# An antibody Fv against a barstar family protein

The target is a barstar family protein from Gammaproteobacteria, possibly one domain of it: MNKYTIDCVDFETELDFWNGYLAIVEPDGSEFFGKNLDAFWDALSAGGPGYPGDESSVIEVVNTETIRRFRDGNFYRALIKVAEDLNSEPFSSVRLVIR

The starting design is an antibody Fv: VH: EVQLQESGPSLVKPSQTLSLTCSVTGDSSRKVVWSWIRKFPGNKLEYMGYIFKSGDTYYHPSLKSRISITRDTSKNQYYLQLNSVTTEDTATYYCASGPLPVWGAGTTVTVSS VL: DIVLTQSPATLSVTPGDSVSLSCRASQSVRRMLHWYQQKSHESPRLLIKYANVLVSGIPSRFSGSGSGTDFTLSINSVETEDFGMYFCQQAYNNIRTFGGGTKLEIK

A model of the two together, with the target as the first chain:
């Protein structure tokens, strides 16, 4: 079980979020990761580029006040949706926890 | 653009409380995190803590018992309080905006009898 | 605490030289490592984020590399405006430790 914490305190843009994810998780296929929400869903749910690896992973996202402004709140809502959808998958190897 | 200006005493006696103000001007609408950082003689930097616009704080563990960071959003000001200072608290104090830090010019505080 | 050790403490070079500055962490910080420049009488300026991401507006002669515990800031062909202090900072945890700095000075 791998545990990762993505601390959003320094994030000004969506690109900061993606680069922070890549910097902390160091996933396979990072150079092919699309750096968007669809790519993130694909990586976490289906093992696409940016996938955290074969071991089960918990990814915790904290200090999210900084990212709540992205897309007038829709970015944060989409992250919540991804977390909820992952939780509803039987035998999902990845959990996403948004605080 | 955001401008940050630190203000407060340049000399504080040991055992007193150091109080500094960070005044923020310009367009701060994109900034939600405000930090205090100090630079000691000899160029050592210490990240003291931060405050979110919402009021949530983080403090460096070594300072936790004597530091307070607060804000007044109506004045667009952020405050540092450091209690029970010693000569080892002599430093240049910077406020900074996050998430990508824009640093103020710094204010030098000497702790001396 | 995570300790960041920068070396050398001072690096004396002639403009046009290429240089590498080292930052070593006491434990892995993954790629959560940032580089700052501080010129005399100025506030620090962010150069590199996440070990290797160049900040917009910073000249391309600056680059960063490394992961885990060993990190390098490289300046290809130093210019006279590059002299000053360079600090690494870890953002792996909230303590956000800084290194002790490397002074880049004219030979």

All structures and binding outcomes here are computed, and none is measured. Numbering runs sequentially along each chain rather than following an antibody scheme.

The heavy chain sits over the target's Val9, Asp10 and Asn63 to Arg69, with Val33, Tyr50, Phe52 and Pro99 gathered around the target's Val9. The light chain lies along a target helix, its Tyr50 against Asn19, Gly20 and Ala23, and its Met32 and Tyr92 against Ile24. Light-chain Arg30, Lys49 and Arg96 form salt bridges with the target's Glu26, Asp16 and Asp10, respectively. Each step makes two swaps in the baseline, the best design so far.

Step 1. With heavy-chain p.Val33Ile and light-chain p.Tyr50Arg, predicted binding goes down sharply. Val33 rests on the target's Val9, while Tyr50 covers the target's Phe11, Asn19, Gly20 and Ala23. The variant has no reliable pose, so its contacts are unknown. Extra bulk or the loss of a flat ring could be responsible. The baseline stays.

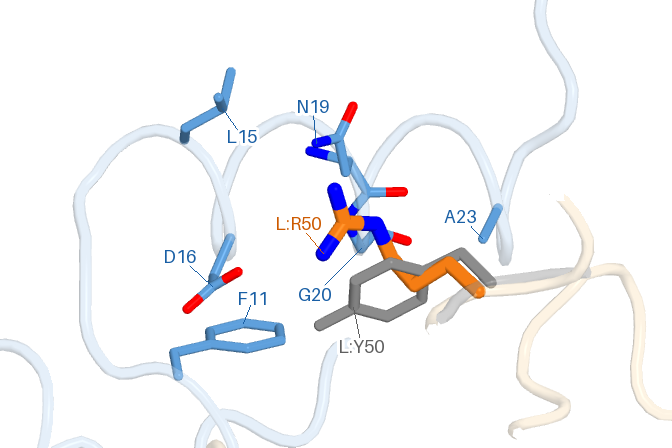
Light-chain p.Tyr50Arg is overlaid on the baseline pose near target Phe11, Asn19, Gly20 and Ala23, with the old side chain gray, the new one orange and target residues blue. Only one of the repeated predictions is pictured each time, with dashes for its possible hydrogen bonds; a bond that most other predictions lack is treated as absent in the text.

Step 2. The variant with heavy-chain p.Pro101Ser and light-chain p.Ile95Thr is predicted to bind better. Neither original residue touches the target consistently, nor does Thr95, but Ser101 hydrogen-bonds to the target's Glu12. A hydroxyl can donate to a carboxylate as proline cannot, which may explain the gain, though heavy-chain Val32 also gains contact with the target's Arg69. Both swaps enter the baseline.

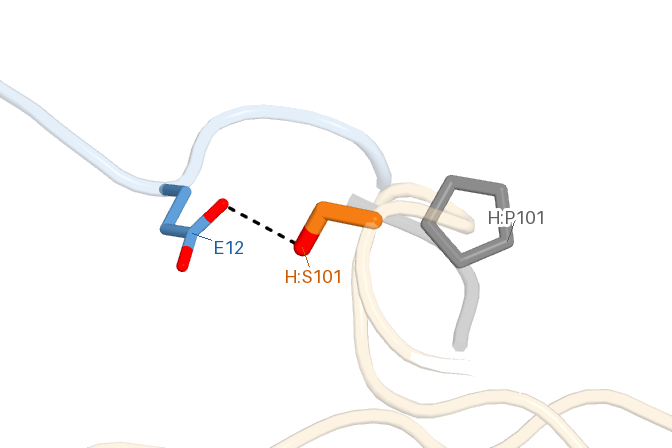
Heavy-chain p.Pro101Ser is shown with target Glu12.

Step 3. With light-chain p.Arg30Lys and p.Val53Asn, the binder is expected to bind less avidly. Arg30 hydrogen-bonds to the target backbone at Ile24 and Val25 and pairs with Glu26. Lys30 loses the Val25 bond and the salt bridge, suggesting that arginine's branched tip matters beyond its charge. Asn53 touches the target's Asn19 as valine does, while heavy-chain Val33 loses the target's Val9. Neither swap is kept.

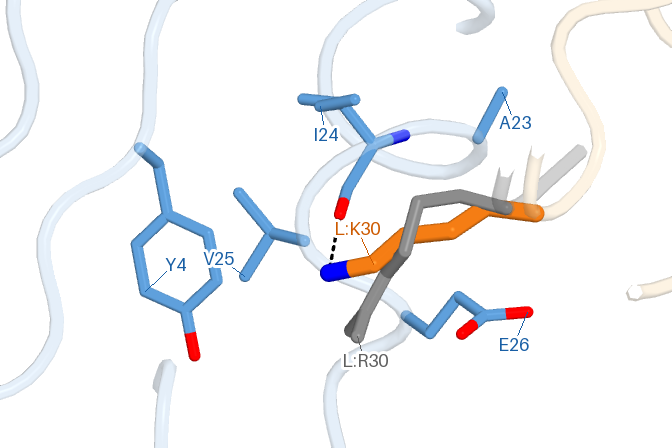
Light-chain p.Arg30Lys is shown with target Ile24, Val25 and Glu26.

Step 4. Heavy-chain p.Val33Asp and p.Ser54Tyr together hurt predicted binding badly. In the baseline, Val33 meets the target's Val9 and Ser54 hydrogen-bonds to the target's Glu65. No dependable pose emerges. Aspartate would bring negative charge to a hydrophobic contact near the target's Asp10, and tyrosine may crowd serine's place. Both are dropped.

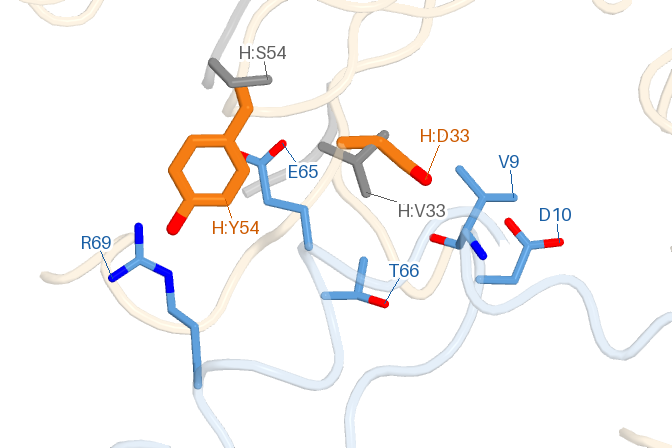
Heavy-chain p.Ser54Tyr and p.Val33Asp are overlaid on the baseline pose near target Val9, Asp10 and Glu65.

Step 5. For light-chain p.Met32Lys with p.His34Arg, predicted affinity declines steeply. Met32 lies against the target's Ala23 and Ile24, and His34 grazes the target's Asp10. The variant cannot be placed with confidence. Even on an acidic target, positive charge may be costly where it covers nonpolar side chains or lacks room. The baseline stands.

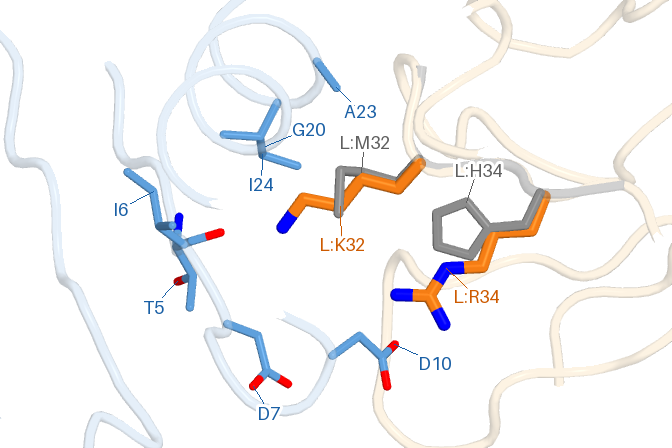
Light-chain p.Met32Lys and p.His34Arg are overlaid on the baseline pose near target Asp10, Ala23 and Ile24.

Step 6. With heavy-chain p.Phe52Tyr and light-chain p.Tyr50His, computed binding goes down a long way. Phe52 nestles among the target's Val9, Asn63 and Glu65, and Tyr50 spans the target helix. Both replacements keep a ring, yet the pose becomes uncertain. The added hydroxyl may not fit, or histidine may cover the helix poorly. Neither is carried forward.

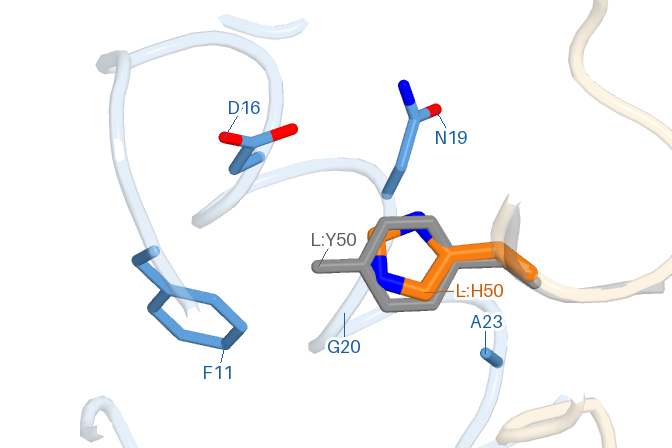
Light-chain p.Tyr50His is overlaid on the baseline pose near target Phe11, Asn19, Gly20 and Ala23.

Step 7. The heavy-chain p.Phe52Leu and p.Pro99Lys variant is predicted to bind far worse. Leu52 keeps contact with the target's Glu65 but loses Val9 and Asn63. Lys99 gives up proline's contact with the target's Glu12, while gaining a bond to the Asp10 backbone and a salt bridge with Asp16. These gains apparently cannot offset the lost packing or the burden of a longer side chain. The baseline stays.

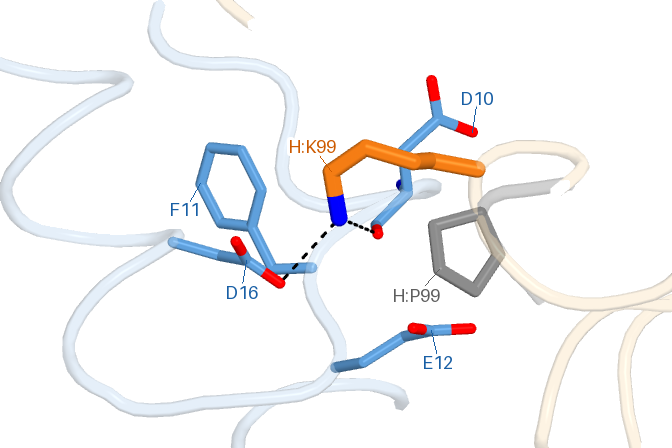
Heavy-chain p.Pro99Lys is shown with target Asp10, Glu12 and Asp16.

Step 8. With heavy-chain p.Ser54Asp and light-chain p.Tyr50Ser, the binder is expected to bind much less avidly. No trustworthy pose results. Aspartate would put like charge beside the target's Glu65, which Ser54 hydrogen-bonds to, and serine would leave much of Tyr50's helix patch uncovered. Either could account for the drop, and both are discarded.

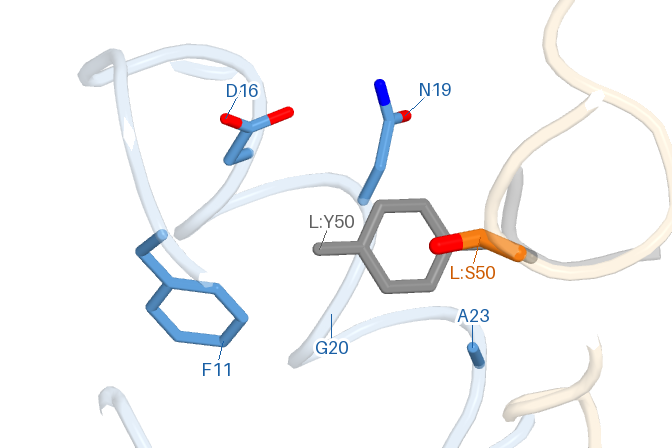
Light-chain p.Tyr50Ser is overlaid on the baseline pose near target Phe11, Asn19, Gly20 and Ala23.

Step 9. Heavy-chain p.Lys31Tyr and p.Asp56Arg together help predicted binding. Tyr31 only brushes the target's Glu12, giving up lysine's salt bridge. Where Asp56 has no lasting contact, Arg56 hydrogen-bonds to the target's Asn63 and pairs with Glu65. This charge reversal plausibly drives the gain, even though heavy-chain Ser54 loses its own bonds to that glutamate. Both swaps join the baseline.

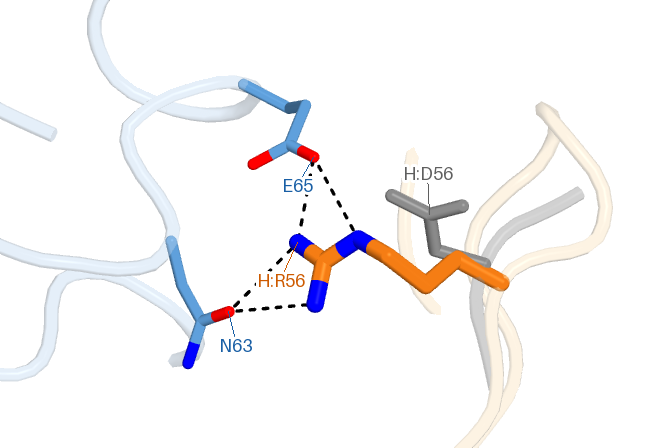
Heavy-chain p.Asp56Arg is shown with target Asn63 and Glu65.

Step 10. For heavy-chain p.Val32Tyr with light-chain p.Arg96Lys, predicted affinity falls greatly. Val32 tucks against the target's Thr66 and Arg69, and Arg96 now bridges the target's Asp7 and Asp10. The variant finds no convincing pose. Tyrosine may be too large, or lysine's single charged tip may fail to span both aspartates. The baseline is unchanged.

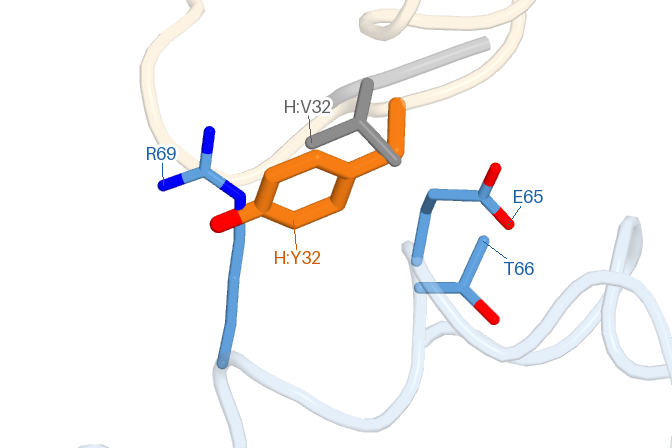
Heavy-chain p.Val32Tyr is overlaid on the baseline pose near target Glu65, Thr66 and Arg69.

Step 11. With heavy-chain p.Gly98Asn and light-chain p.Arg30Tyr, modelled binding goes down. Gly98 hardly reaches the target's Asp10, whereas Asn98 presses against it and bonds to the Val9 backbone. Tyr30 still touches the target's Ile24 but loses arginine's backbone bonds and the Glu26 salt bridge. As in step 3, losing that polar network is a likely cost. Neither swap is kept.

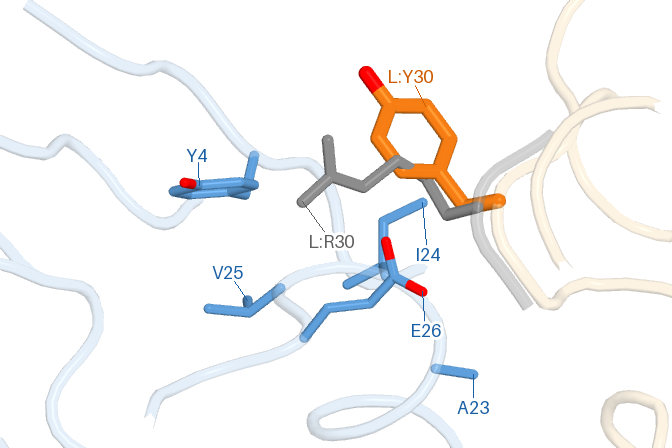
Light-chain p.Arg30Tyr is shown with target Ile24, Val25 and Glu26.

Step 12. The variant with heavy-chain p.Tyr50Asp and light-chain p.Tyr92Arg is predicted to bind much worse. Asp50 retains little of tyrosine's contact with the target's Val9, while Arg92 still lies against the target's Ile24. Each swap puts a charge beside a hydrophobic side chain, which may be the penalty, but their shares cannot be separated. The baseline stands.

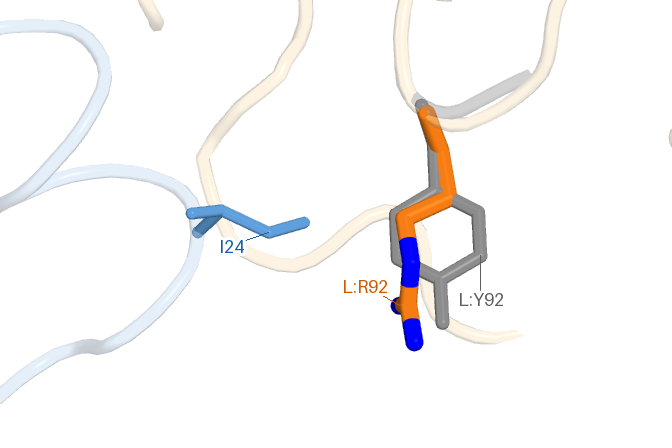
Light-chain p.Tyr92Arg is shown with target Ile24.

Step 13. With heavy-chain p.Ser101Ile and light-chain p.Tyr92Gln, the binder is expected to bind less avidly. Ile101 cannot make serine's hydrogen bond to the target's Glu12, and Gln92 only skims the target's Ile24, which tyrosine covers. Heavy-chain Arg30 and Tyr31 pick up bonds to that glutamate, apparently without making up for these losses. Both swaps are dropped.

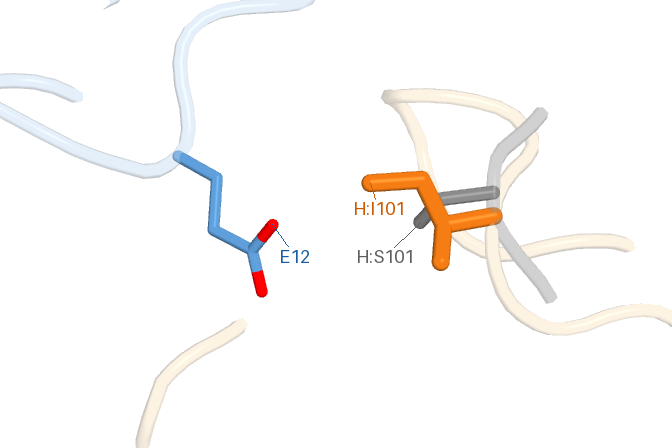
Heavy-chain p.Ser101Ile is shown with target Glu12.

Step 14. Heavy-chain p.Pro99Gly and light-chain p.Arg31Lys together help predicted binding. Gly99 trades proline's packing on the target's Asp10 and Glu12 for a backbone hydrogen bond to Glu12, and heavy-chain Ser97 now bonds there too. Lys31 keeps the backbone bond to the target's Ala23 but loses arginine's Leu22 bond and Glu26 salt bridge. Light-chain Tyr50 gains contact with the target's Phe11 and Asp16. Glycine's free NH and small size may let the loop settle closer. Both swaps enter the baseline.

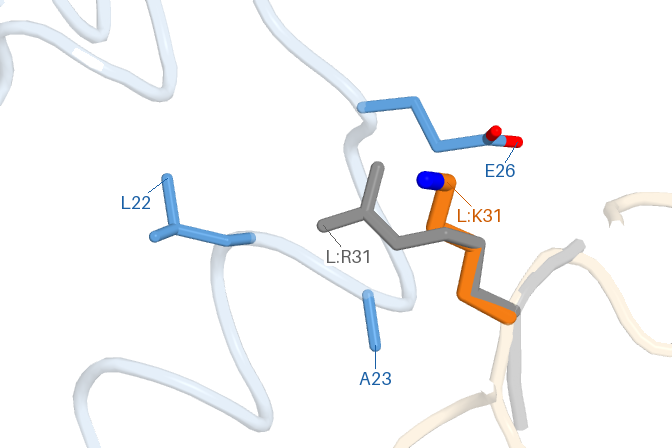
Light-chain p.Arg31Lys is shown with target Leu22, Ala23 and Glu26.

Step 15. For heavy-chain p.Val33Leu with light-chain p.Arg96Gly, predicted affinity declines heavily. The pose is again unreliable. Glycine cannot replace Arg96's salt bridges to the target's Asp7 and Asp10, and leucine may fit the target's Val9 less snugly than valine does. The baseline stays.

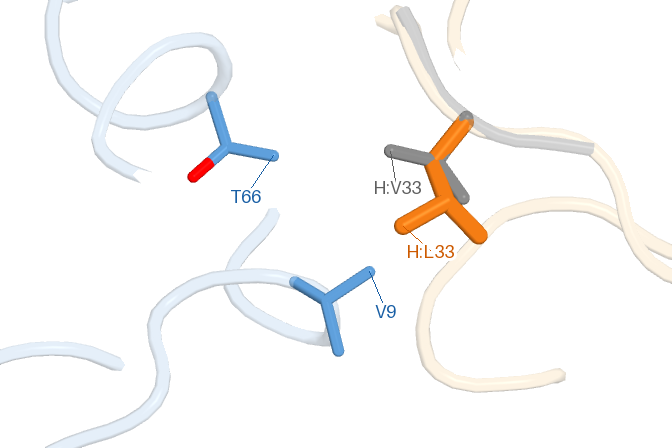
Heavy-chain p.Val33Leu is overlaid on the baseline pose near target Val9 and Thr66.

Step 16. With heavy-chain p.Ser29Thr and p.Tyr50Asn, predicted binding stays about the same. Thr29, like serine, just grazes the target's Arg69, and Asn50 gives up most of tyrosine's contact with the target's Val9. This ring therefore seems dispensable, suggesting that step 12's drop comes from aspartate's charge, light-chain Arg92, or both. Neither swap is adopted.

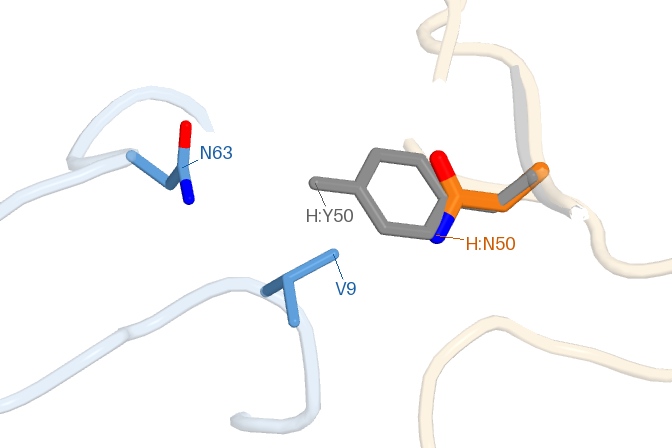
Heavy-chain p.Tyr50Asn is shown with target Val9 and Asn63.

Step 17. The light-chain p.Val53Pro and p.Arg96Asn variant is predicted to bind far worse. Val53 makes only glancing contact with the target's Asn19, while Arg96 holds the target's Asp7 and Asp10. No credible pose appears. Neutral asparagine cannot form those salt bridges, although proline could also distort its own loop. The baseline is retained.

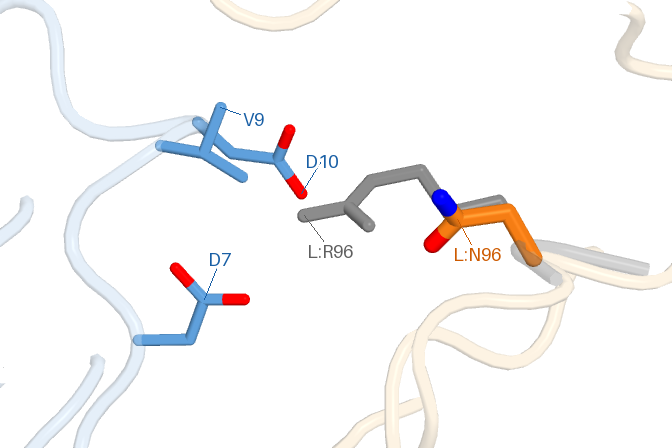
Light-chain p.Arg96Asn is overlaid on the baseline pose near target Asp7, Val9 and Asp10.

Step 18. With heavy-chain p.Ser97Lys and light-chain p.Val53Asn, the binder is expected to bind less avidly. Lys97 replaces serine's hydrogen bond to the target's Glu12 with a salt bridge, Asn53 stays at the fringe of the target's Asn19, and light-chain Tyr50 loses the target's Asp16. The contacts do not clearly explain the drop. Lysine may crowd the loop, but Asn53 also appears in step 3's decline. Neither swap is kept.

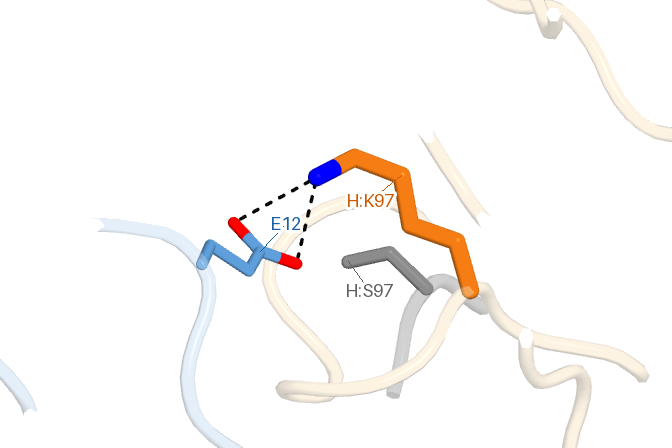
Heavy-chain p.Ser97Lys is shown with target Glu12.

The best design comes from step 14, with a confidently modelled interface and far better predicted binding than the start. It carries heavy-chain p.Lys31Tyr, p.Asp56Arg, p.Pro99Gly and p.Pro101Ser, and light-chain p.Arg31Lys and p.Ile95Thr.

Its sequence is: VH: EVQLQESGPSLVKPSQTLSLTCSVTGDSSRYVVWSWIRKFPGNKLEYMGYIFKSGRTYYHPSLKSRISITRDTSKNQYYLQLNSVTTEDTATYYCASGGLSVWGAGTTVTVSS VL: DIVLTQSPATLSVTPGDSVSLSCRASQSVRKMLHWYQQKSHESPRLLIKYANVLVSGIPSRFSGSGSGTDFTLSINSVETEDFGMYFCQQAYNNTRTFGGGTKLEIK

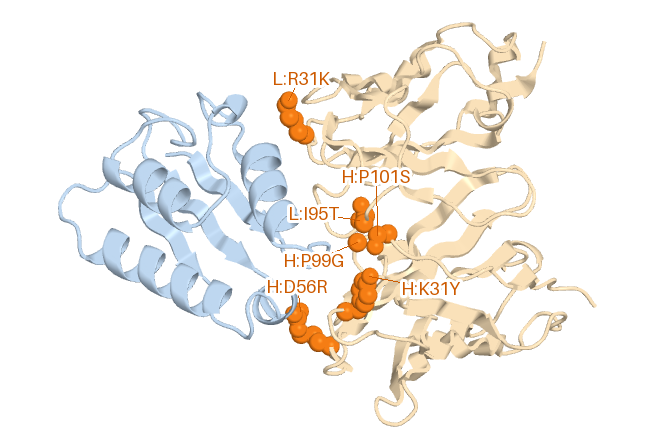
The final complex shows the target in pale blue and the binder in pale orange, with side chains that differ from the start as orange spheres.

Because the swaps come in pairs, what this target wants at any one position is an inference. The predictions favor arginine at light-chain 30, light-chain 96 and heavy-chain 56, facing the target's Glu26, Asp7 with Asp10, and Glu65, respectively. Around the target's Glu12, they favor small hydrogen-bond donors: heavy-chain Ser97, Ser101 and the backbone of Gly99.

For packing, they favor light-chain Tyr50 across the target helix, light-chain Met32 and Tyr92 on the target's Ile24, heavy-chain Val33 and Phe52 on the target's Val9, and compact heavy-chain Val32 by the target's Thr66. Heavy-chain 50 appears more forgiving, accepting neutral asparagine.

The predictions argue against charges on these hydrophobic patches, acidic residues near the target's carboxylates, and even conservative replacements at the close-fitting positions. Added positive charge is favored only where it seems to fit, since a new salt bridge can accompany weaker predicted binding.